# Mutations in a minibinder designed against dihydrofolate reductase

The target was dihydrofolate reductase from unclassified *Candidatus* Micrarchaeota.

Target sequence: MIILIACVAANRVIGRDGDQPIYLEKDLQRFRALTRGKPVIMGRKTFEAISAKIGGPLPKRPNIVVTHQAKYKRKDVIVCHSVPEALEKAKELGTEVFVIGGQQLFEAALPLADRLELTEVHKDLDGDTYFPVFDSKKWHELVREVNEEGGIDFDFVTYERIR

Starting binder sequence: SKLDEFLAVLKEHEDDPLEEFAERAREELRKYVSDEEAEKVVRAVKLARLLGADPEEMIALLKNFPDVPAPLLQ

Predicted complex (target, then binder):
Amino acid sequence: MIILIACVAANRVIGRDGDQPIYLEKDLQRFRALTRGKPVIMGRKTFEAISAKIGGPLPKRPNIVVTHQAKYKRKDVIVCHSVPEALEKAKELGTEVFVIGGQQLFEAALPLADRLELTEVHKDLDGDTYFPVFDSKKWHELVREVNEEGGIDFDFVTYERIR
Amino acid sequence: SKLDEFLAVLKEHEDDPLEEFAERAREELRKYVSDEEAEKVVRAVKLARLLGADPEEMIALLKNFPDVPAPLLQ
Repeated sequence: MIILIACVAANRVIGRDGDQPIYLEKDLQRFRALTRGKPVIMGRKTFEAISAKIGGPLPKRPNIVVTHQAKYKRKDVIVCHSVPEALEKAKELGTEVFVIGGQQLFEAALPLADRLELTEVHKDLDGDTYFPVFDSKKWHELVREVNEEGGIDFDFVTYERIR
Repeated sequence: SKLDEFLAVLKEHEDDPLEEFAERAREELRKYVSDEEAEKVVRAVKLARLLGADPEEMIALLKNFPDVPAPLLQ
């Protein structure tokens, strides 16, 4: 099962300069709960933003980094050079595989995804990367959980692909 | 080492509410780093904890942190 997980602003922004545009503790707790022990796939810029904040890969789960840089090496992550390679590697590590960003990875993985786990923030945010537009006729909203933190309204939403 | 002493504080408060944990970490760090340096480390360990790191993983992550204060590595 291929799952995309993202925090998405009302204007579909997911990032600014490789970083998340907003900080929500409830979103991080949800992210941890959904992805713990499961392979996570990310682009190099996303990994480097995480590493700059905490000093290394996301704890308690396999980290798979996709990059076109042939000489990119990190001992603490699995490096792949294409999304198909990353998905094959991730399926060796678990039955649920999470794509966590950025925009290029979401665009490449969306046609193959079975489920979307979105945090839909009810606010436009400034940013330079976006979550891809997906066809509402191909996706069924399974669950929506209404939330608030620090005066910001957001929902945790699960979409499942209509077969 | 100072990292071992810091680890002991993180373990002691591992089950505390996040802001209490952060304050205990800050208090320990203020013994040998500036307030500004302490806040950088506290921010990193708070985020690591929210993402599921245990105290030993937090220390391991800090050793690779590019802005880790030199006194902490002693």

Every structure, and every gain, loss or lack of change described here, was estimated by computation rather than measured.

## Helix 3 and the preceding loop

The first design carried Leu51Lys, and the modelled interface deteriorated sharply relative to the starting binder, which served as the baseline. In binder helix 3, Leu51 had rested against target Phe31, Ile54, Leu58 and Pro59, with its backbone hydrogen-bonded to target Arg61. The mutant could not be placed reliably, plausibly because this hydrophobic patch offered little to compensate a buried charge.

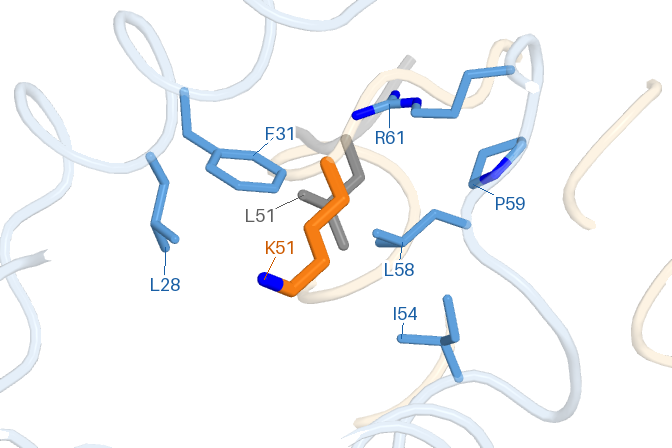
Leu51Lys beside target Phe31, Ile54, Leu58, Pro59 and Arg61, with the old side chain gray, the new one orange and target residues blue. Dashes in these pictures mark polar contacts in a single prediction; some don't hold up in repeat predictions, and the text doesn't count them.

With Leu50Asp, the modelled interface deteriorated. The neighbouring leucine had only grazed target Tyr23, Glu25, Leu28, Gln29 and Arg32, and the mutant's position was uncertain. Aspartate may have been repelled by Glu25, and it is also less favourable than leucine within a helix.

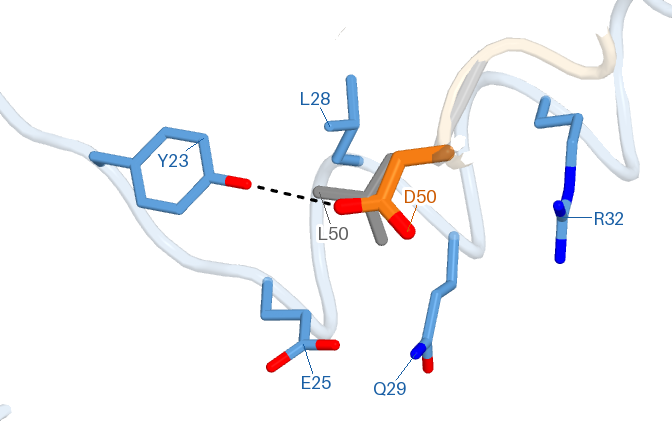
Leu50Asp with target Tyr23, Glu25, Leu28, Gln29 and Arg32.

Ala48Phe, also in helix 3, caused a large deterioration. The alanine had lightly touched target Ile54 and Pro59, whereas phenylalanine gave no dependable binding arrangement. There was probably too little room for a ring.

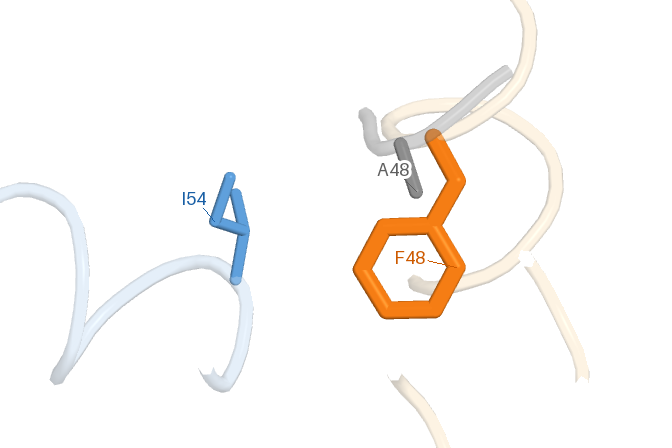
Ala48Phe next to target Ile54.

The modelled interface improved with Ser34Thr, which entered the baseline. Neither residue at this binder loop position made steady contact with the target, so the contacts did not explain the gain.

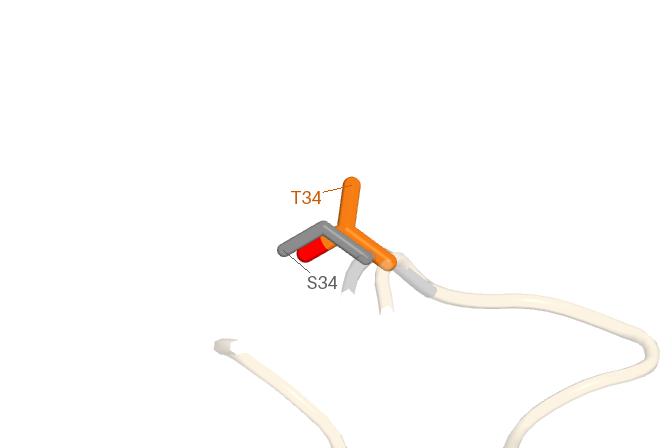
Ser34Thr, with no target residue near enough to be shown.

Arg49Asp made the modelled interface deteriorate markedly. Binder Arg49 had hydrogen-bonded to target Arg32 through its backbone, and the mutant had no well-defined placement. Since aspartate has the same backbone groups, the cause may have been indirect, such as the reversed charge or a less stable helix 3.

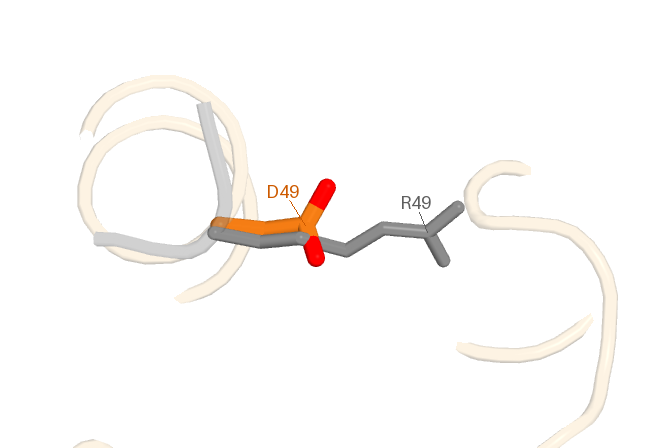
Arg49Asp, with no target residue within drawing range.

A steep deterioration also followed Leu50Tyr. In the baseline, the leucine lay against target Glu25, but with tyrosine the complex could not be modelled with confidence. Together with the aspartate result, this suggested that the site suited a moderately sized aliphatic side chain better than a charge or a bulky ring.

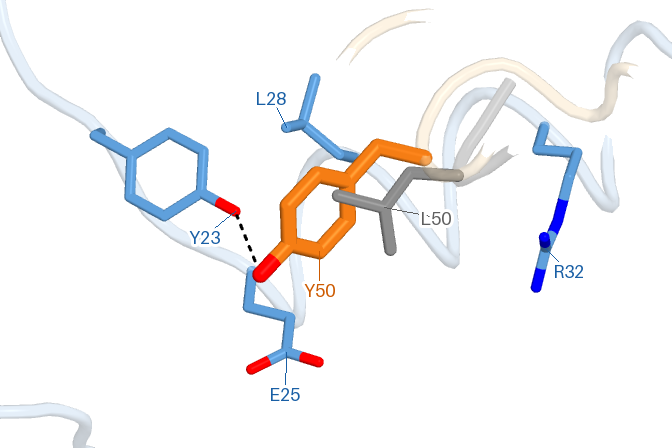
Leu50Tyr with target Tyr23, Glu25, Leu28 and Arg32.

For Leu51Ile, the modelled interface deteriorated severely. Leucine had contacted target Phe31, Leu58 and Pro59 and made the backbone bond to Arg61, while its isomer yielded no trustworthy arrangement. Isoleucine is similarly hydrophobic but branches closer to the backbone, so shape apparently mattered as well.

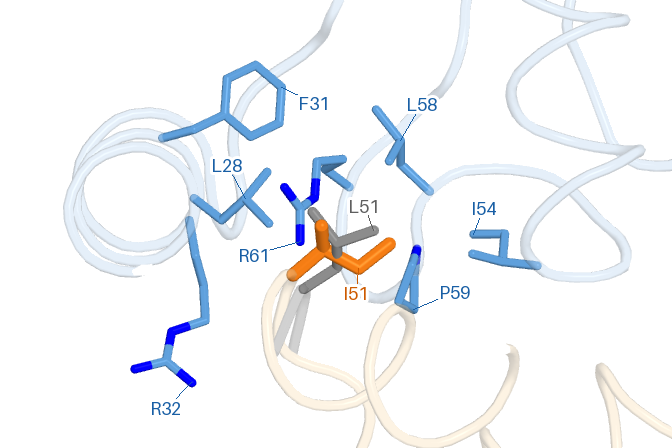
Leu51Ile among target Leu28, Phe31, Ile54, Leu58, Pro59 and Arg61.

Leu47Glu produced a large deterioration. Like the leucine, the glutamate packed against target Lys53 and Ile54. It also reached target Leu28, as did binder Leu50. The added contacts probably could not offset the cost of shielding a carboxylate from water between nonpolar side chains.

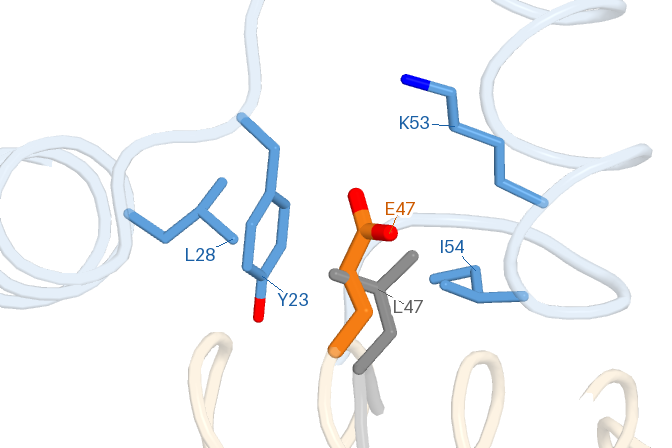
Leu47Glu with target Tyr23, Leu28, Lys53 and Ile54.

## Helix 2 and the loops flanking helix 4

The modelled interface deteriorated with Tyr32Val, in binder helix 2. Neither side chain engaged the target consistently, although binder Ala48 gained packing against target Ile54. The contacts left the result unexplained, and the smaller residue may have supported the binder's own fold less well.

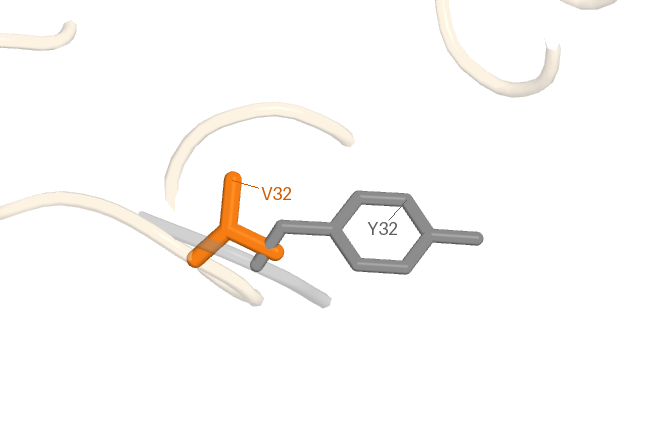
Tyr32Val, which has no target residue close enough to display.

Asp54Glu led to a pronounced deterioration. In the loop after helix 3, binder Asp54 had formed a salt bridge with target Lys60. Glutamate kept it and added packing against that lysine, but target Ile54 lost contact with binder Leu61 and met binder Phe65 instead. The longer side chain may have shifted how the binder sat.

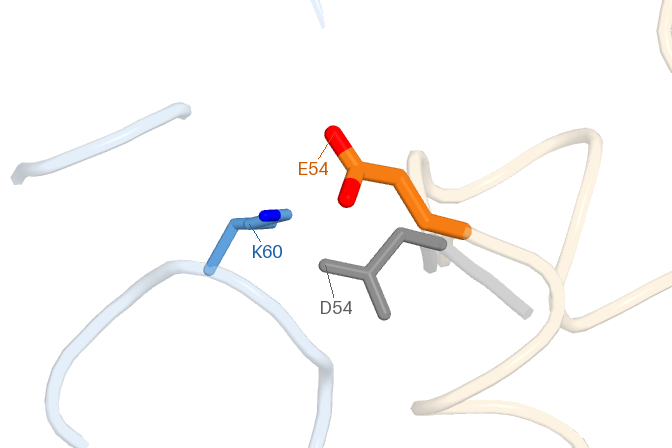
Asp54Glu beside target Lys60.

With Phe65Lys, the modelled interface improved, and the mutation joined Ser34Thr in the baseline. In the loop after helix 4, phenylalanine had leaned on target Lys53 and Gly55. Lysine hydrogen-bonded to the backbone of target Ala52 and Lys53 and packed against Ile54 and Gly55. Binder Leu47, Ala48 and Leu50 also gained contact with target Leu28, Ile54 and Tyr23, respectively. The amine plausibly suited the carbonyls exposed at the end of the target helix, although the wider packing may also have contributed.

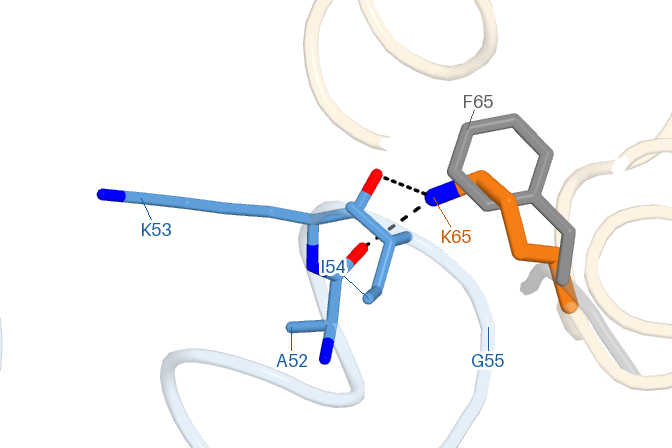
Phe65Lys with target Ala52, Lys53, Ile54 and Gly55.

## The hydrophobic patch and the interface edges

Leu51Gln brought a large deterioration of the modelled interface. Glutamine preserved the packing on target Phe31, Leu58 and Pro59 and the backbone bond to Arg61, and added hydrogen bonds to Arg61 and the backbone of target Leu28. However, it lost target Ile54, and binder Leu47 lost Leu28. New polar bonds seemed a poor exchange for the nonpolar fit of leucine.

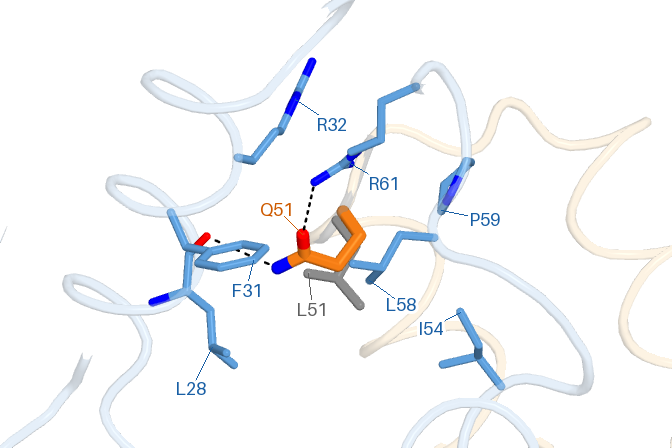
Leu51Gln among target Leu28, Phe31, Ile54, Leu58, Pro59 and Arg61.

Leu18His left the modelled interface essentially unchanged and was not retained. This helix 2 leucine had just brushed target Glu25, and histidine made similarly faint contact with Glu25 and Tyr23. Binder Leu61 lost contact with target Gly55, with little apparent consequence. Position 18 was probably too peripheral for the exchange to matter.

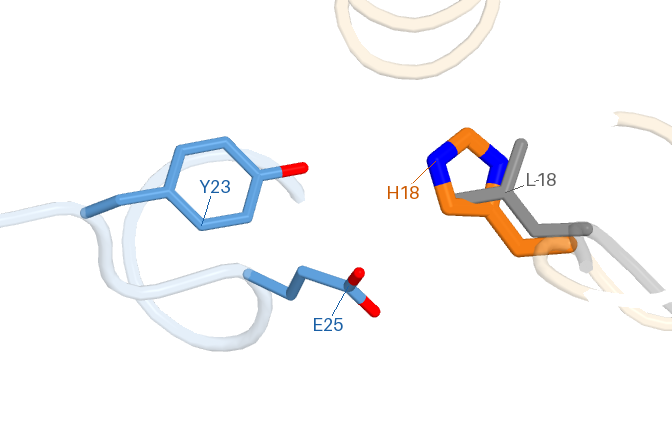
Leu18His near target Tyr23 and Glu25.

On mutation Lys65Arg, the modelled interface deteriorated. Arginine maintained the hydrogen bonds to the backbone of target Ala52 and Lys53 but no longer packed against Ile54 and Gly55. Binder Ala48 and Leu50 also lost target Ile54 and Tyr23, respectively. Charge and hydrogen bonding thus appeared insufficient without the accompanying packing.

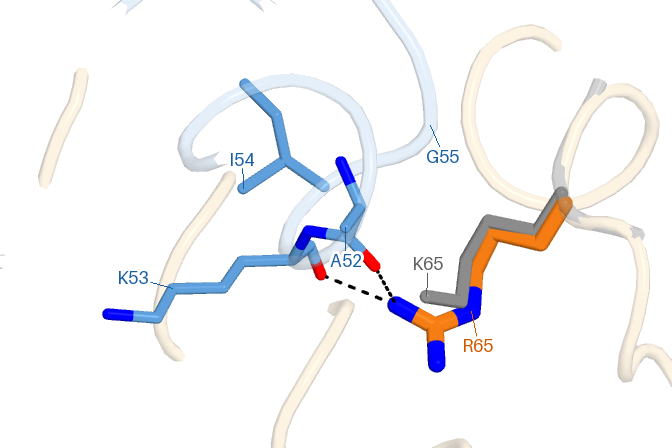
Lys65Arg with target Ala52, Lys53, Ile54 and Gly55.

## Helices 3 and 4 and the adjoining loop

The design combining Leu47Phe + Leu51Phe deteriorated strongly. Binder Phe47 kept target Lys53 but exchanged Leu28 and Ile54 for Tyr23. Binder Phe51 kept target Ile54, Leu58 and the backbone bond to Arg61, and gained Leu28, but lost Phe31 and Pro59. Elsewhere, binder Arg49 formed a salt bridge with target Glu25, and binder Glu57 replaced Ala53 against target Pro59. The larger rings may have displaced helix 3, although their individual effects could not be separated.

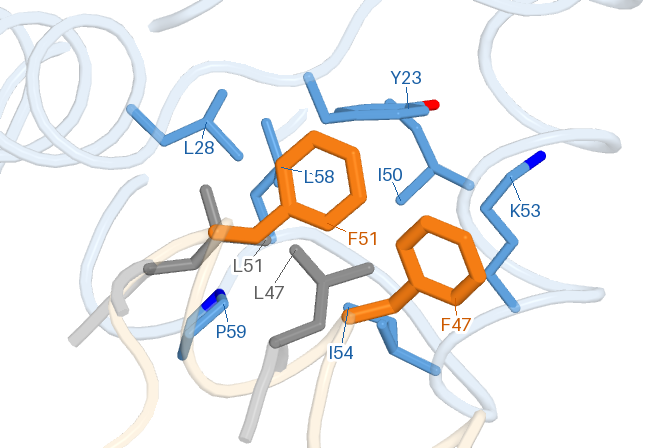
Leu47Phe + Leu51Phe with target Tyr23, Leu28, Ile50, Lys53, Ile54, Leu58 and Pro59.

Glu57Asp + Lys65Phe improved the modelled interface and became the baseline. In helix 4, Asp57 retained the salt bridge to target Lys60 but packed against Pro59 instead of the lysine. The restored Phe65 gave up the backbone hydrogen bonds and rested on target Lys53 and Gly55. Binder Pro66 gained target Ala52, binder Leu51 and Leu61 lost target Ile54 and Gly55, respectively, and binder Glu19 no longer lay close to the like-charged target Glu25.

This design differed from the earlier Ser34Thr baseline only by Glu57Asp, so aspartate was favoured over glutamate when Phe65 was present, perhaps because it fitted more closely against Pro59. The result did not show that reverting position 65 helped, since Lys65 was never paired with Asp57.

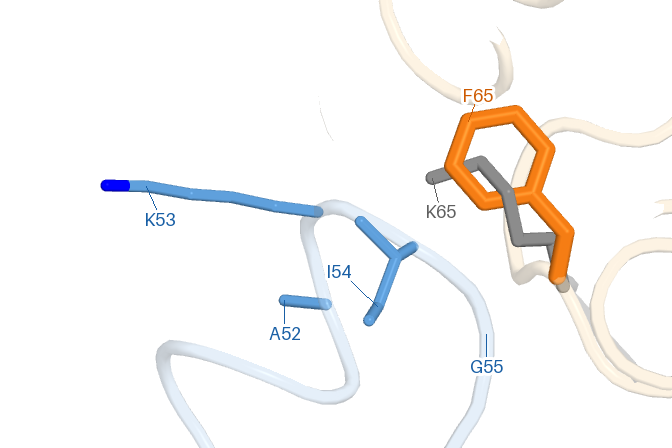
Lys65Phe with target Ala52, Lys53, Ile54 and Gly55.

With Asp57Ser, the modelled interface deteriorated greatly. Serine lost both the packing on target Pro59 and the salt bridge to Lys60, which it now scarcely reached. A short, neutral side chain apparently could not stand in for the carboxylate.

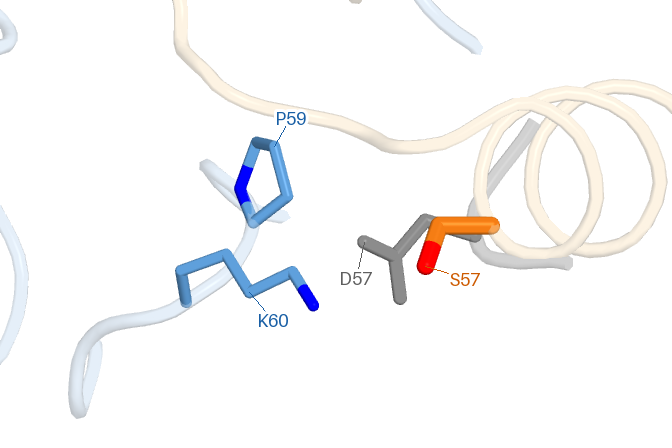
Asp57Ser beside target Pro59 and Lys60.

## The interface as a whole

The best design differed from the starting binder by Ser34Thr + Glu57Asp. Its modelled interface was greatly improved over the start and was predicted with confidence.

Final binder sequence: SKLDEFLAVLKEHEDDPLEEFAERAREELRKYVTDEEAEKVVRAVKLARLLGADPEDMIALLKNFPDVPAPLLQ

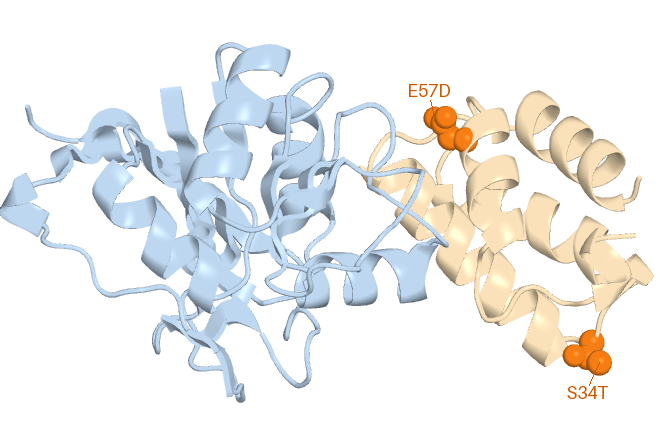
The final complex, with the target pale blue, the binder pale orange and the side chains that differ from the start as orange spheres.

The predictions favoured a closely fitted aliphatic face on binder helix 3. Leu51 covered target Phe31, Leu58 and Pro59 and bonded through its backbone to Arg61, and no replacement matched it, even isoleucine. Leu47 lay against target Lys53 and Ile54, the small Ala48 against Ile54, and Leu50 against Glu25 and Leu28. Binder Ala53 and Leu61 extended this surface to target Pro59 and to Ile54 and Gly56, respectively, but were not varied.

At target Lys60, the predictions favoured short acidic side chains, with aspartate preferred to glutamate at binder positions 54 and 57. Position 65 accommodated phenylalanine or lysine, both of which packed against target Gly55, and lysine was preferred to arginine. Away from the contacts, threonine was favoured over serine at binder position 34, and tyrosine over valine at 32.

The changes to avoid, according to these predictions, were charged, polar or aromatic replacements on the nonpolar face of helix 3, charge reversal at binder Arg49, and loss of the acid at position 57. Extra contacts or hydrogen bonds did not by themselves signal a better modelled interface.